Q: What surface of the target does the binder cover?

A: The target is a DUF4440 domain-containing protein from Trichococcus ilyis. The binder, a nanobody, covers a surface built mostly of strands, where glutamates lie among hydrophobic side chains. All structures and outcomes here are computed, so real binding may differ.

Q: These are the sequences, each numbered sequentially rather than by an antibody scheme.

Target: MILQVYRKYHEYMVEKNTLALSVLLDDAFELVHMTGYAQTKNEWLDQIDAEAMRYYSSAEKDVTVSGRNDTATITGRNLVDARINGYRNTWRLQLEMEFLKRNGIWTIIYATASAY

Starting binder: QVQLQESGGGLVQAGGSLRLSCAASERLDSFKAVGWFRQGPGKEREFAAAIRWLGGFTYYADSVKGRFTISRDNDKNTVYLQMNSLKPDDTAVYYCAAVAKGGPSYKGDEDFYAYWGQGTQVTVSS

Consider Y59->Q in the binder's CDR2 with Y106->M and K107->L in CDR3. Do they raise, lower or preserve predicted binding?

A: They lower it sharply. Y59 hydrogen-bonds to target E98, Y106 packs against target Y110, and K107 grazes target T112. The variant has no reliable pose, so the cause is unclear, though losing both tyrosine contacts may contribute.

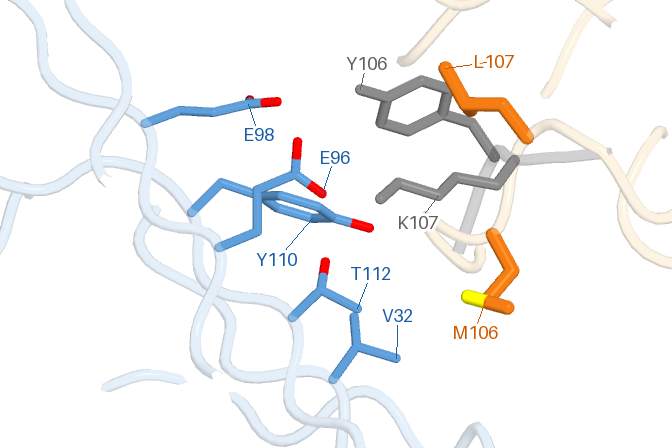
Y106->M and K107->L overlaid on the earlier pose near target E96, E98, Y110 and T112, with old side chains gray, new ones orange and target residues blue. Throughout, dashed lines are the polar contacts of just the one model drawn; the description keeps to bonds found in a majority of the models.

Q: Assume K32->S, W53->L and Y106->L are introduced. Is binding predicted to drop?

A: Yes, steeply, and the binder cannot be placed with confidence. Serine cannot keep the salt bridge from K32, in CDR1, to target E30, and leucine removes the ring against target Y110. W53, in CDR2, has no stable target contact to lose.

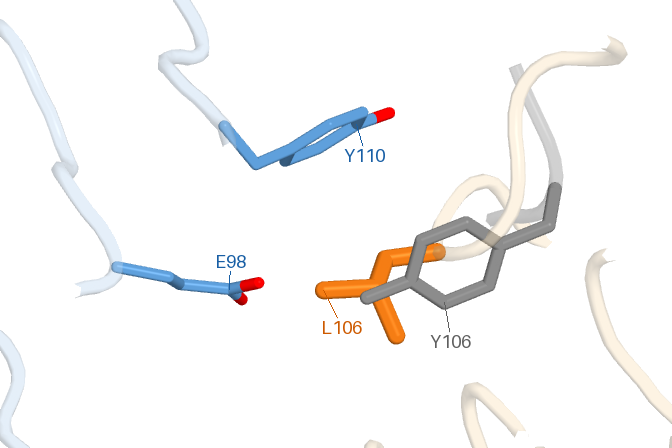
Y106->L overlaid on the earlier pose near target E98 and Y110.

Q: True or false: K32->R, G103->A and Y106->F weaken predicted binding.

A: True. Yet R32 keeps the bridge to target E30, F106 still meets target Y110, and binder Y59 gains packing on target E98. Only G103's faint touch on E30 disappears, so the contacts don't explain the decline.

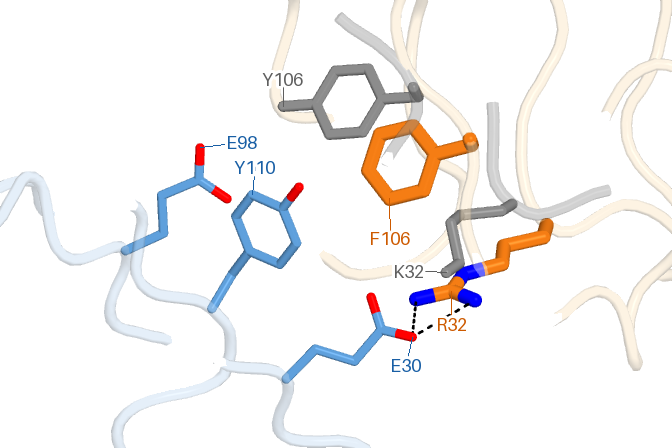
Y106->F and K32->R with target E30, E98 and Y110.

Q: Should I prioritize F57->T when choosing binders to make?

A: No, predicted binding falls heavily. F57, in CDR2, rests against target T71, A72, E98 and I109. With threonine, no dependable pose emerges, probably because such a small side chain cannot span that patch.

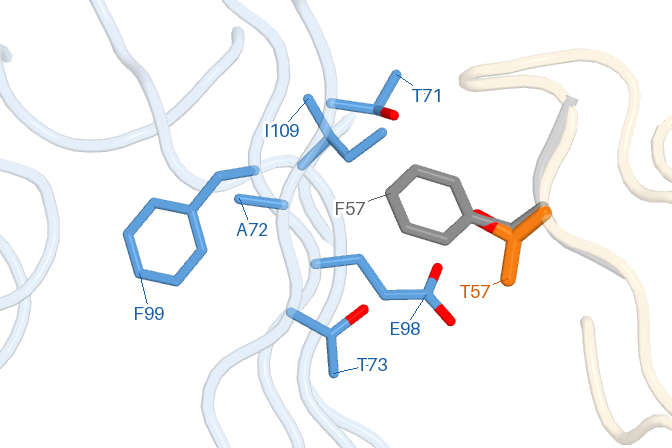
F57->T overlaid on the earlier pose near target T71, A72, E98 and I109.

Q: Do P104->R, Y106->N and K107->R sacrifice predicted strength?

A: No, it improves greatly, and this candidate becomes the running best. P104 has no lasting contact, whereas R104 forms a salt bridge with E43 on a target helix, packs on target Y37 and A38, and hydrogen-bonds to Y37 and the A38 backbone. N106 trades packing on target Y110 for a hydrogen bond to the target's G36 backbone. R107 goes from grazing target T112 to bridging E96 and E98 and leaning on Y110. Long, positive side chains plausibly suit this acidic surface, but no single substitution can take the credit.

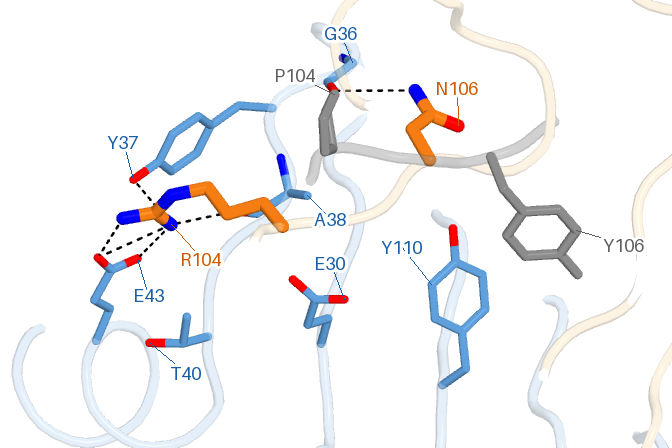
P104->R and Y106->N with target G36, Y37, A38, E43 and Y110.

Q: How would predicted binding shift if the running best took on R52->Y, F57->M and G103->I?

A: It would weaken severely, leaving no trustworthy pose. R52, in CDR2, bridges to target E98 and packs on Y110, and tyrosine lacks its charge. F57's ring also goes, and isoleucine adds bulk near target E30. Any of these could be responsible.

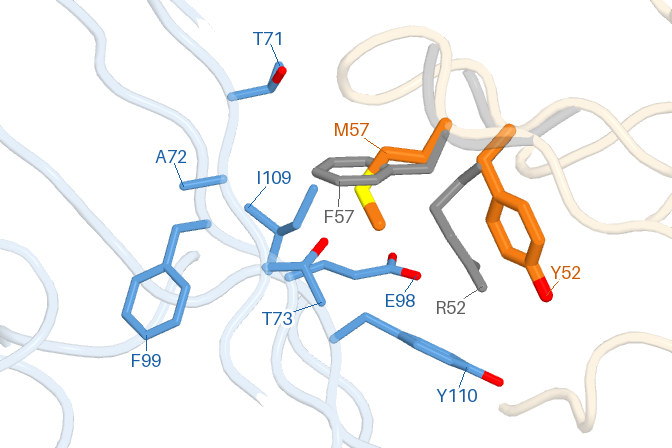
F57->M and R52->Y overlaid on the earlier pose near target T71, E98, I109 and Y110.

Q: Consider S105->L. Does it raise, lower or preserve predicted binding?

A: It raises it, giving a new running best. Serine hydrogen-bonds to target E30 through both side chain and backbone. Leucine keeps the backbone bond, adds another to target Y110, and packs against that ring. Covering the tyrosine apparently outweighs losing the hydroxyl's bond and binder F57's contact with target A72.

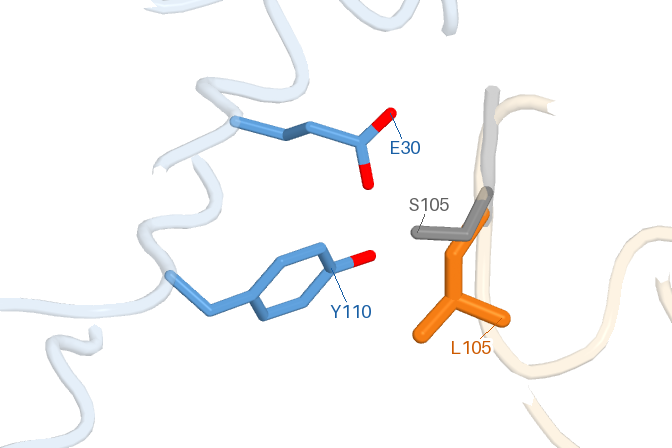
S105->L with target E30 and Y110.

Q: Assume K32->Q, F57->I and F112->L are introduced. Is binding predicted to drop?

A: Yes, drastically, and the pose becomes uncertain. Glutamine cannot form a salt bridge with target E30, and branched isoleucine may fit F57's patch poorly. Binder F112 only brushes target G36 and A38, making it a less likely cause.

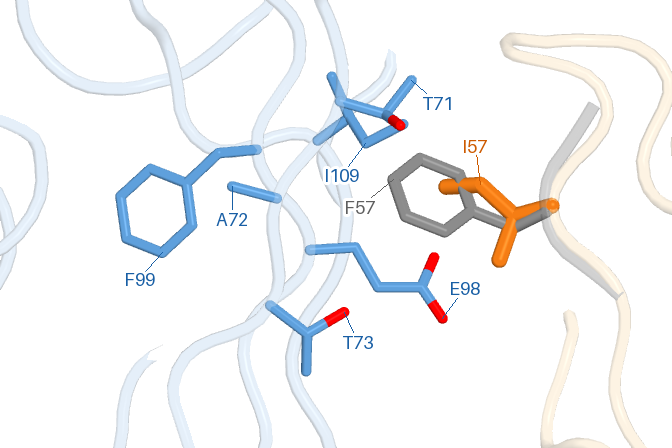
F57->I overlaid on the earlier pose near target T71, E98 and I109.

Q: True or false: F57->N, R104->D and L105->F weaken predicted binding.

A: True, by a wide margin, with no convincing pose. Aspartate puts a negative charge where R104 pairs with target E43, and asparagine replaces F57's ring with a small polar group. These likely liabilities obscure what phenylalanine does beside target Y110.

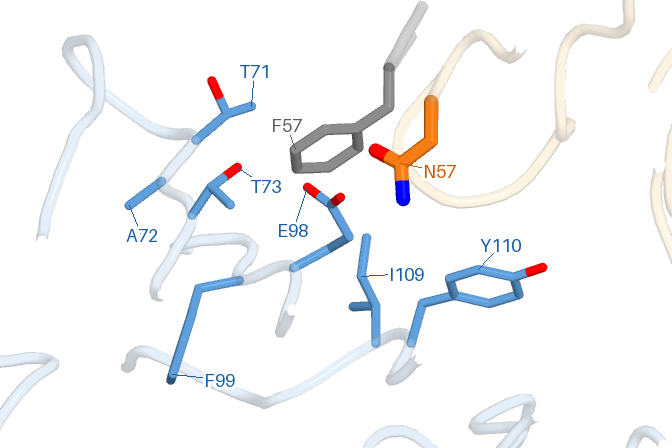
F57->N with target T71, E98, I109 and Y110.

Q: Should I prioritize L105->F, D111->N and F112->N?

A: Yes, predicted binding rises, and this becomes the running best. F105 keeps leucine's backbone bonds to target E30 and Y110 and its packing on Y110. Neither new CDR3 asparagine holds a contact, though losing D111's charge may help near an acidic target.

Elsewhere, binder F57 regains target A72, N106 packs on target V32, and R104's packing moves from A38 to Y37. R107 lets go of target E98 and Y110. Which substitution drives the gain is unresolved.

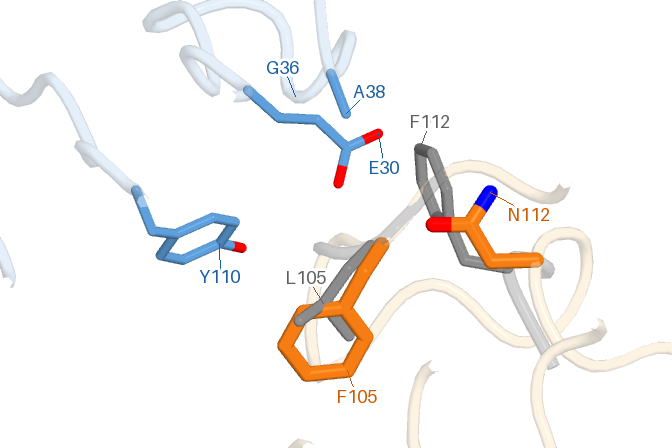
L105->F and F112->N with target E30, G36, A38 and Y110.

Q: Do L54->I, R104->L and N106->W sacrifice predicted strength?

A: Yes, a great deal, and no pose is reliable. Leucine cannot reproduce R104's polar bonds, and tryptophan may crowd N106's place by target V32 and G36. Isoleucine also reshapes the CDR2 side chain that meets target L100 and I109.

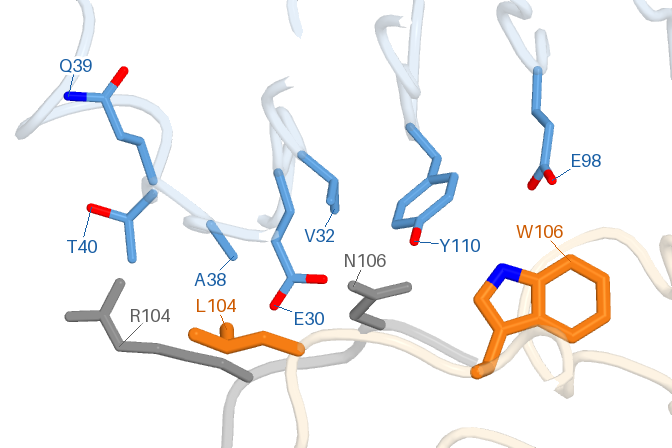
R104->L and N106->W with target E30, V32, A38 and Y110.

Q: How would predicted binding shift with R52->Y, F57->I and R104->H?

A: It would weaken greatly, with the binder's placement in doubt. The arginines pairing with target E98 and E43 both go, along with F57's ring. Histidine, shorter and mostly neutral, is probably a poor stand-in for arginine.

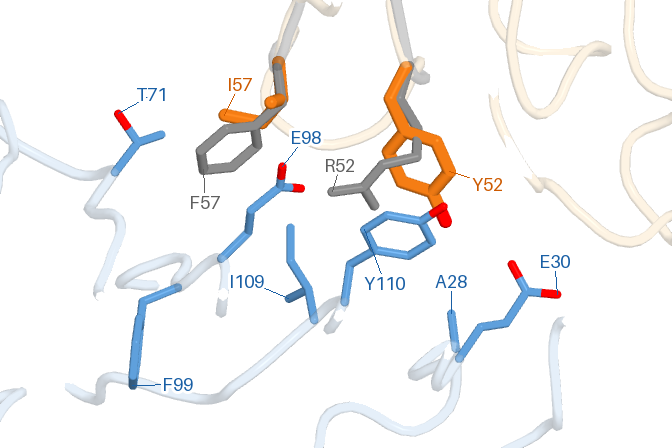
F57->I and R52->Y overlaid on the earlier pose near target T71, E98, I109 and Y110.

Q: Consider R104->F alone. Does it raise, lower or preserve predicted binding?

A: It lowers it sharply. The ring packs against target E30, A38, Q39 and T40, but arginine's hydrogen bonds and bridge to E43 vanish. Binder F105 loses its bond to E30 and N106 loses target V32 and G36, although R107 gains a hydrogen bond to target T112. This suggests that R104's polar bonds position the loop in a way packing cannot.

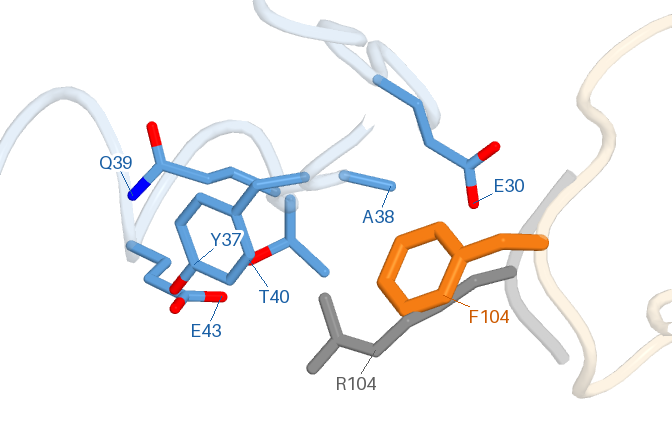
R104->F with target E30, Y37, A38, Q39, T40 and E43.

Q: Assume L54->F, G55->A and Y59->A are introduced. Is binding predicted to drop?

A: Yes, steeply, with no credible pose. Alanine removes Y59's hydrogen bond to target E98 and its packing on E98 and Y110. Larger side chains at binder positions 54 and 55 may also crowd target L100.

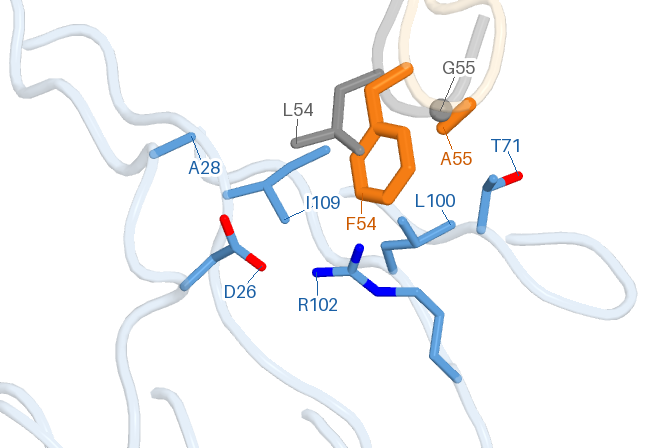
L54->F and G55->A overlaid on the earlier pose near target T71, L100 and I109.

Q: True or false: R104->L, F105->N and R107->L weaken predicted binding.

A: True, severely, and the pose is unresolved. The leucines cannot form salt bridges with target E43 and E96, and asparagine offers Y110 little hydrophobic surface. Those losses probably compound.

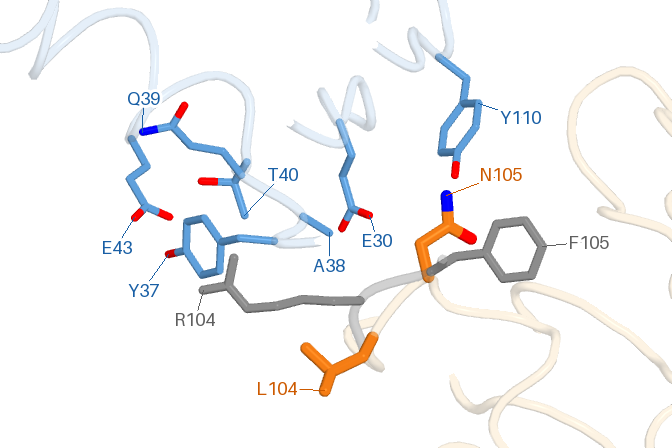
F105->N and R104->L with target E30, Y37, E43 and Y110.

Q: Which candidate is best overall?

A: The one carrying P104->R, S105->F, Y106->N, K107->R, D111->N and F112->N, all in CDR3. It has a confident modelled interface and is predicted to bind far better than the start.

Final binder: QVQLQESGGGLVQAGGSLRLSCAASERLDSFKAVGWFRQGPGKEREFAAAIRWLGGFTYYADSVKGRFTISRDNDKNTVYLQMNSLKPDDTAVYYCAAVAKGGRFNRGDENNYAYWGQGTQVTVSS

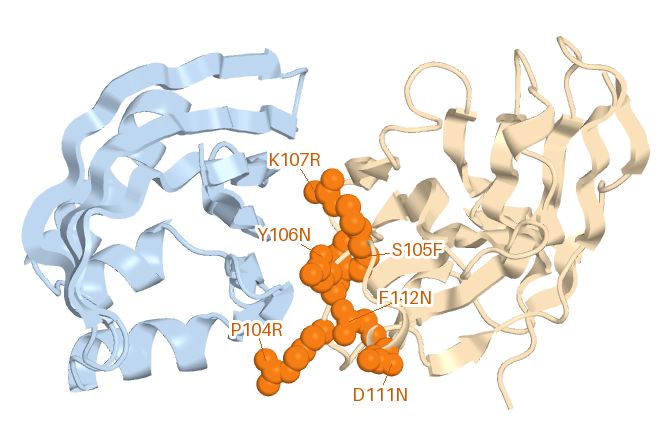
The final complex, with the target pale blue, the binder pale orange and side chains that differ from the start as orange spheres.

Q: What does this target want from a binder?

A: The predictions favor positive side chains facing its glutamates: binder K32 with E30, R52 with E98, R104 with E43 and R107 with E96. They also favor hydrophobic cover, with F57 over target T71, A72 and I109, L54 against L100 and I109, and leucine or phenylalanine at 105 against Y110. Binder Y59 and N106 add hydrogen bonds to target E98 and the G36 backbone.

Single substitutions support F57, R104 and a hydrophobic residue at 105 most directly, while the rest relies on contacts and combined changes. The predictions argue against shrinking F57, trading R104's polar bonds for hydrophobic bulk, or stripping the positive charges that face this acidic surface.